Nanobody design against a DUF4142 domain-containing protein

Target, a DUF4142 domain-containing protein from Comamonadaceae: MQKTFIALALFTATGLAFAAVDKADQKFMEKAAGGNMAEVEVGKMVEGKAQDASVKAFGSTLVKDHSAANDELKALASSKGVTLPSSLPRDEQKKVDKLNKSKHFEKDFVKDSVKDHKKDIKEFEKASKDAKDPDVKAWATKTLPTLQAHLQTAEGLEKDVKGK

Starting nanobody (VHH): QVQLVQSGGGLVQAGGSLRLSCAASVRLSDLILNGWYRQAPGKQRELVADITNNGTTNYADSGKGRFTISRDNAKNTVYLQMNRLKPEDTAVYYCHASFLEKPFKGAWGQGTQVTVSS

The site is helical, centred on target Pro134 to Lys142 and flanked by Glu72, Leu76 and Ser79. The binder's CDR1 loop rests around target Ala138, its CDR2 Asp50 forms a salt bridge with target Lys137, and its CDR3 reaches from target Pro134 and Asp135 across to the flank. Numbering is sequential along each chain and follows no antibody scheme. All structures and effects come from computing and comparing models, not from measurement. Every swap is in the binder, and each round builds on the running best, initially the starting nanobody.

1. What happens with p.Ile32Thr in CDR1 and p.Pro103Tyr and p.Lys105Asn in CDR3? Result: Predicted binding is weaker, so the starting design stays. Beforehand, Ile32 lies against target Ala138, Thr141 and Lys142, Pro103 grazes target Leu76, and Lys105 meets target Ser79. The variant cannot be placed reliably, so its contacts are unknown. Threonine offers less nonpolar surface than isoleucine and may cover that patch poorly, but any of the swaps could be responsible.

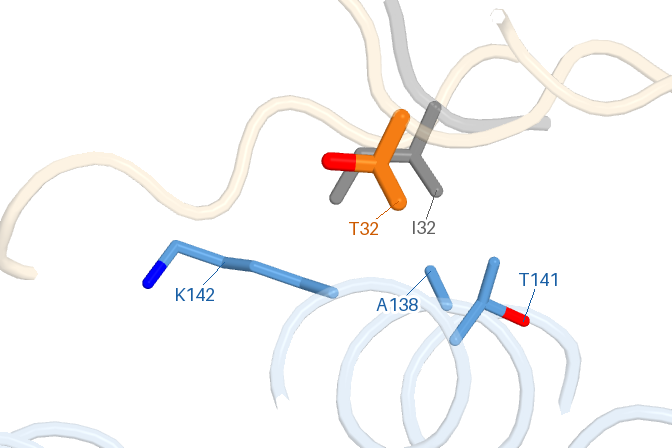
The p.Ile32Thr swap, with the old side chain in gray, the new one in orange, and target Ala138, Thr141 and Lys142 in blue. Throughout, dashed lines are the polar contacts of just the one model drawn; the description keeps to bonds found in a majority of the models.

2. How does CDR3 respond to p.Pro103Gly, p.Phe104Ile and p.Gly106Ser? Result: The set is predicted to be damaging and is dropped. In the running best, Pro103 brushes target Leu76, Phe104 spans target Glu72, Leu76, Trp139 and Lys142, and the Gly106 backbone hydrogen-bonds to target Asp135. No dependable arrangement emerges for the variant. Exchanging rigid proline for flexible glycine while removing the neighbouring aromatic ring may leave the loop poorly anchored.

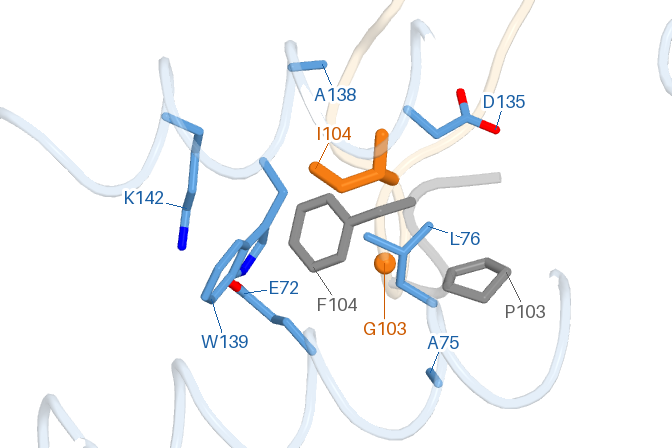
The p.Phe104Ile and p.Pro103Gly swaps near target Glu72, Leu76, Trp139 and Lys142.

3. What follows from p.Thr52Asn in CDR2 with p.Leu100Phe and p.Phe104Ile in CDR3? Result: This design is expected to be a stronger binder and becomes the running best. Leu100 only skims target Lys142, whereas Phe100 presses against both it and target Glu72, former partners of Phe104. Ile104 settles on target Asp135 and Trp139, and Asn52 gains a faint contact with target Thr141. The binder shifts, bringing Pro103 onto target Ala75 while losing the Gly106 hydrogen bond and the contact of framework Trp108 with target Pro134. The new ring at 100 may take over work from the old one at 104, which could explain why p.Phe104Ile fares differently here than in round 2.

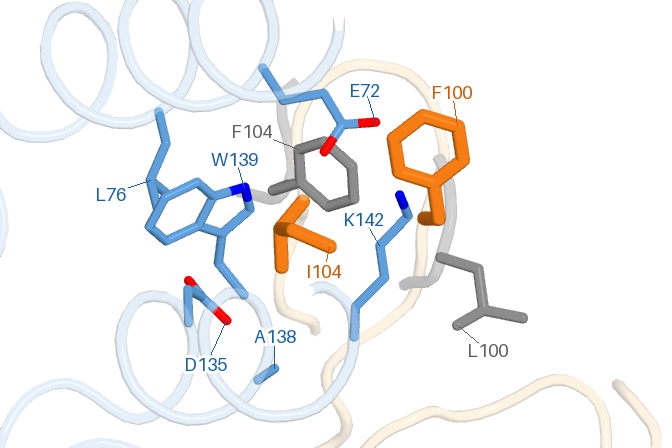
The p.Phe104Ile and p.Leu100Phe swaps with target Glu72, Asp135, Trp139 and Lys142.

4. What do p.Ile32Val and p.Leu33Pro in CDR1 do alongside p.Ile104Pro in CDR3? Result: They are predicted to be strongly deleterious, and none is kept. Before the swaps, Ile32 and Leu33 together cover target Pro134, Lys137, Ala138, Thr141 and Lys142, while Ile104 meets target Asp135 and Trp139. Afterwards the binder's position is uncertain. Valine shortens one contacting side chain, and the prolines, which restrict the backbone and lack an amide hydrogen, may distort both loops.

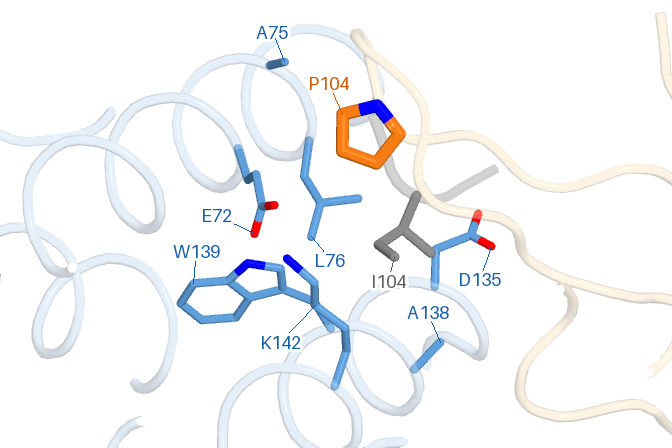
The p.Ile104Pro swap beside target Asp135, Ala138 and Trp139.

5. How does the design fare with p.Asn54Leu in CDR2 and p.Phe99Tyr and p.Gly106Ser in CDR3? Result: It is predicted to bind far more tightly, and all three swaps carry forward. Asn54 has no stable partner, but Leu54 reaches target Thr141 and Leu144, plausibly burying more nonpolar surface. Ser106 turns a glancing contact with target Asp135 into a hydrogen bond, a natural role for a small polar residue beside a carboxylate. Position 99 makes no lasting contact with either ring. The gain comes even though framework Tyr37 leaves target Pro134 and binder His96 loses its hydrogen bond to target Asp135.

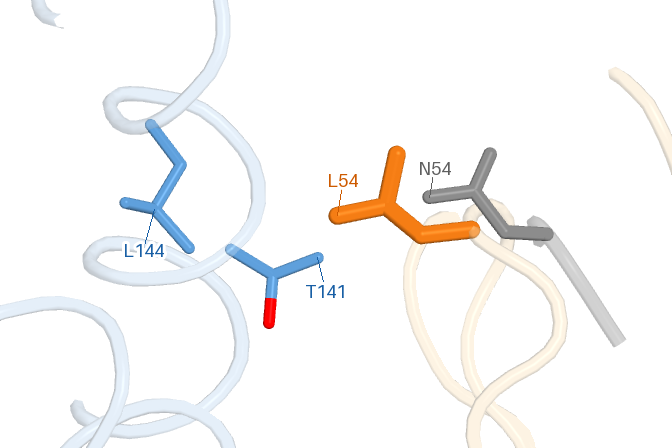
The p.Asn54Leu swap with target Thr141 and Leu144.

6. What is the effect of p.Ile104Val and p.Lys105His in CDR3? Result: A weaker binder is expected, so the round 5 design remains the running best. Ile104 contacts target Asp135, Ala138 and Trp139, while valine, one carbon smaller, loses Ala138. Lysine and histidine at 105 both just brush target Asp135. Reduced packing at 104 is the more apparent explanation, though the swaps are not tested separately.

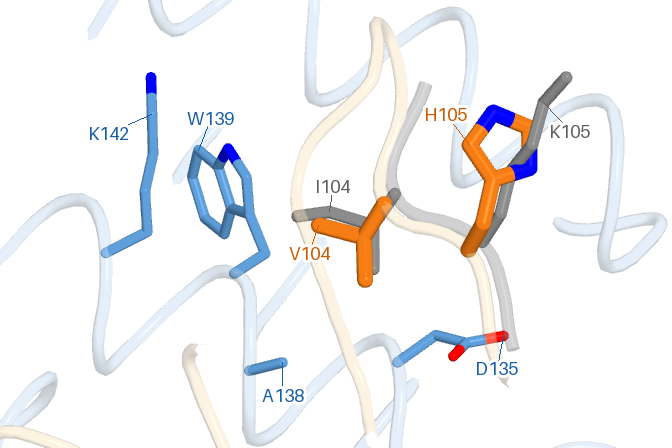
The p.Ile104Val and p.Lys105His swaps near target Asp135, Ala138 and Trp139.

7. What comes of p.Leu54Ile and p.Thr56Val in CDR2? Result: The variant is predicted to bind more weakly and is set aside. Leu54 rests on target Thr141 and Leu144, and Thr56 on target Lys129, but neither replacement holds a consistent contact. Binder Leu33 also loses target Pro134. Isoleucine branches closer to the backbone than leucine, and valine lacks threonine's hydroxyl, so shape and polarity may matter here beyond simple hydrophobicity.

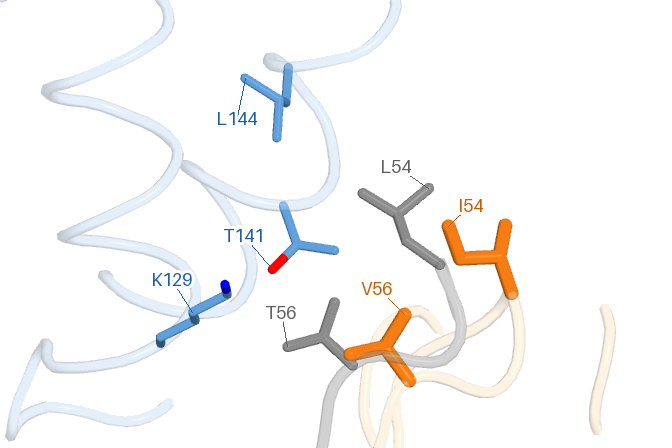
The p.Leu54Ile and p.Thr56Val swaps with target Lys129, Thr141 and Leu144.

8. What changes with p.Leu33Ile in CDR1 and p.Thr56Gln and p.Thr57Ala in CDR2? Result: The combination is predicted to be neutral, and the running best is unchanged. Ile33 keeps leucine's contacts with target Lys137 and Ala138 but not Pro134. Position 56 trades packing against target Lys129 for a light touch on target Ser128, and position 57 has no regular partner before or after. The lost contacts may be dispensable, or the swaps may offset one another.

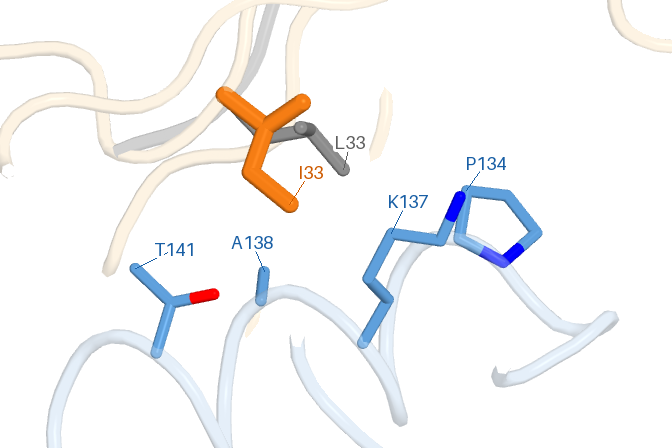
The p.Leu33Ile swap beside target Pro134, Lys137 and Ala138.

9. How do p.Phe100Pro, p.Lys105Tyr and p.Ser106Asn play out in CDR3? Result: Predicted binding is much weaker, and the swaps are discarded. Pro100 meets target Ala138, Trp139 and Lys142 but gives up phenylalanine's contact with target Glu72. Tyr105 loses lysine's slight contact with target Asp135, to which Asn106 still hydrogen-bonds. The binder shifts, restoring the Tyr37 and Trp108 contacts with target Pro134 and the His96 bond to target Asp135. Meanwhile binder Asn52 and Leu54 leave target Thr141, and Asn58 loses its hydrogen bond to the backbone of target Lys129. Reshaping CDR3 may therefore cost the binder its CDR2 grip.

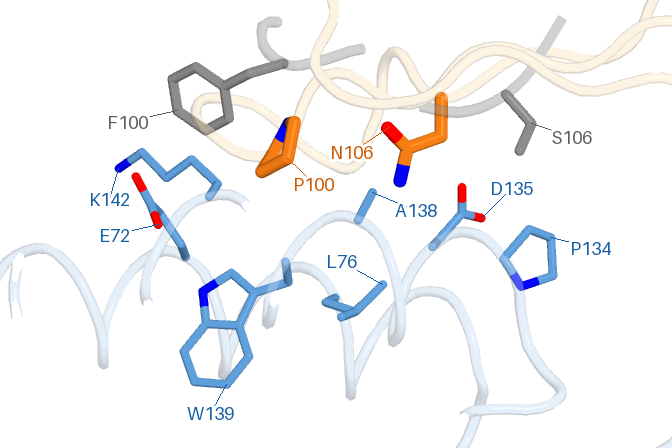
The p.Phe100Pro and p.Ser106Asn swaps with target Glu72, Asp135, Ala138, Trp139 and Lys142.

10. What happens when p.Leu33Ile in CDR1 is paired with p.Pro103Leu in CDR3? Result: The pair is predicted to be advantageous and enters the running best. Ile33 again holds target Lys137 and Ala138 without Pro134. Leu103 touches target Ala75 more lightly than proline does, and binder Ser98 loses its hydrogen bond to target Asp135. These contacts do not explain the gain.

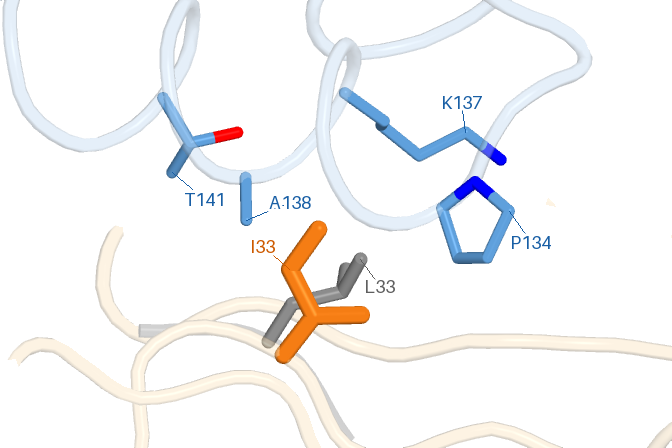
The p.Leu33Ile swap among target Pro134, Lys137, Ala138 and Thr141.

11. Where do p.Ser98Val and p.Ser106Tyr in CDR3 lead? Result: They are predicted to be highly damaging, so the round 10 design stays. In that design Ser98 skims target Pro134, Asp135 and Ala138, and Ser106 hydrogen-bonds to the same aspartate. The variant yields no trustworthy placement. Both replacements are bulkier and less polar than serine, so they may crowd target Asp135 or deprive it of a partner.

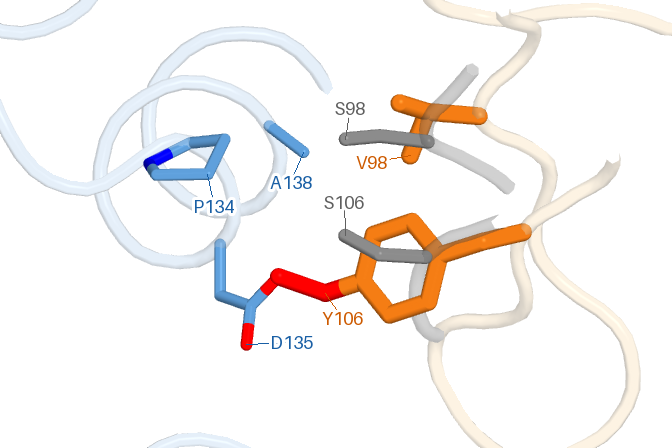
The p.Ser98Val and p.Ser106Tyr swaps near target Pro134, Asp135 and Ala138.

12. What about p.Ile32Leu, p.Asp50Val and p.Leu103Ile, one in each CDR? Result: This is expected to be a far weaker binder and is not kept. In the running best, Ile32 covers target Ala138, Thr141 and Lys142, Asp50 pairs with target Lys137, and Leu103 grazes target Ala75. The new complex is too uncertain to assign contacts. Uncharged valine cannot form the salt bridge, a plausible cause, although altered branching at 32 or 103 could contribute.

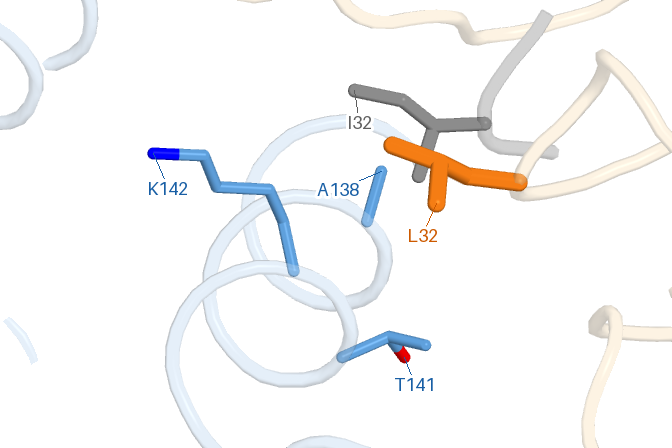
The p.Ile32Leu swap with target Ala138, Thr141 and Lys142.

13. What do p.Thr57Tyr in CDR2 and p.Ser98Ala in CDR3 bring? Result: Together they are predicted to be beneficial, giving a new running best. Neither threonine nor tyrosine at 57 engages the target steadily. Of serine's light contacts with target Pro134, Asp135 and Ala138, Ala98 retains only the last, while binder Trp108 returns to target Pro134. A smaller residue at 98 may let the framework settle closer, but an indirect effect of Tyr57 is also possible.

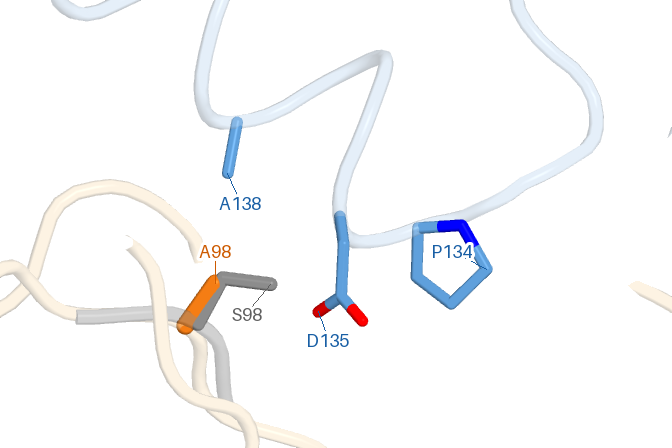
The p.Ser98Ala swap beside target Pro134, Asp135 and Ala138.

14. How does the binder respond to p.Ala98Lys and p.Ile104Leu in CDR3? Result: It is predicted to bind much more weakly, and both swaps are dropped. Beforehand, Ala98 just reaches target Ala138, and Ile104 fits against target Asp135, Ala138 and Trp139. No reliable binding geometry is found afterwards. Although target Asp135 offers an opposite charge nearby, lysine may be too long for this space, and leucine may not reproduce isoleucine's fit.

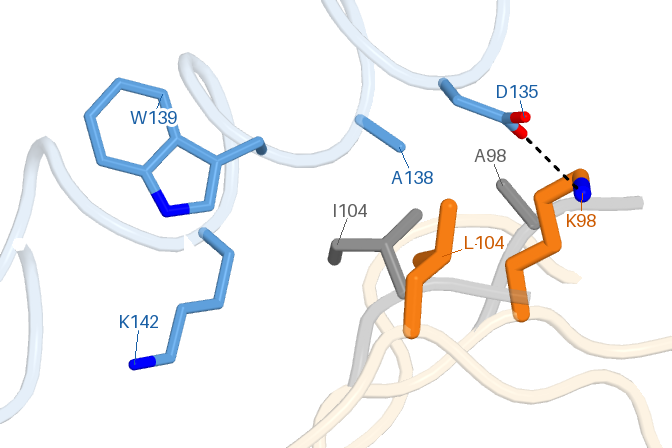
The p.Ile104Leu and p.Ala98Lys swaps with target Asp135, Ala138 and Trp139.

15. What is the effect of p.Asp50Arg in CDR2 with p.Phe100Thr and p.Ile104Val in CDR3? Result: The set is predicted to be severely deleterious, leaving the running best as it is. The original residues supply the salt bridge to target Lys137, the ring against target Glu72 and Lys142, and the packing around target Trp139. Where the variant sits is unclear. Arginine may repel target Lys137, while the smaller side chains at 100 and 104 probably cover less surface.

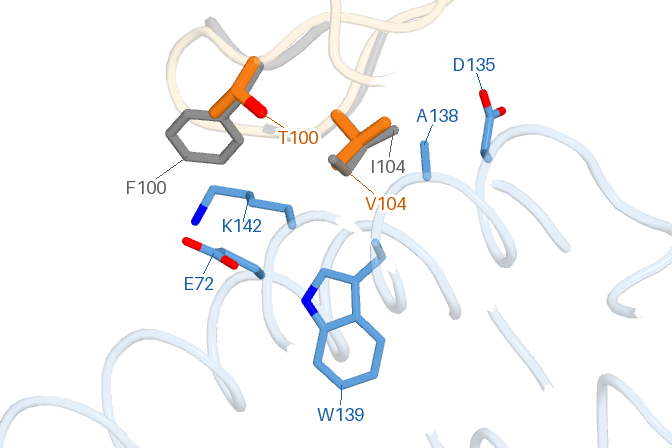
The p.Ile104Val and p.Phe100Thr swaps, overlaid on the earlier design's pose, with target Glu72, Asp135, Ala138, Trp139 and Lys142.

The overall best is the round 13 design, which has a confidently modelled interface and is predicted to bind far more tightly than the start. It carries p.Leu33Ile, p.Thr52Asn, p.Asn54Leu, p.Thr57Tyr, p.Ser98Ala, p.Phe99Tyr, p.Leu100Phe, p.Pro103Leu, p.Phe104Ile and p.Gly106Ser.

Final nanobody: QVQLVQSGGGLVQAGGSLRLSCAASVRLSDLIINGWYRQAPGKQRELVADINNLGTYNYADSGKGRFTISRDNAKNTVYLQMNRLKPEDTAVYYCHAAYFEKLIKSAWGQGTQVTVSS

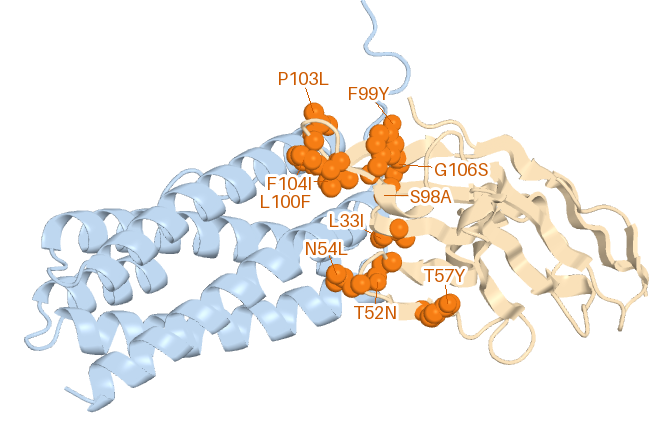
The whole final complex, with the target in pale blue, the binder in pale orange and the side chains that differ from the start as orange spheres.

What does this target want from a binder? The predictions favor well-fitted nonpolar side chains along its helical face: Ile32 and Ile33 around target Ala138, Leu54 on target Thr141 and Leu144, and Ile104 against target Asp135, Ala138 and Trp139. They also favor an aromatic ring at binder position 100 spanning target Glu72 and Lys142, with binder His96 and Trp108 on target Pro134.

For polar contacts, they favor an acidic residue at binder position 50 facing target Lys137 and a small hydrogen-bond donor at 106 beside target Asp135. Binder Asn52 adds contact with target Thr141, and Thr56 and Asn58 hold target Lys129.

Most evidence comes from combined swaps, so rules for single positions are inferences. With that caution, the predictions argue against bulk at binder positions 98 and 106, removing or reversing the charge at 50, shrinking 100, and proline at 33, 100 or 104. Even conservative replacements of Ile32, Leu54 and Ile104 appear only in designs with weaker predicted binding.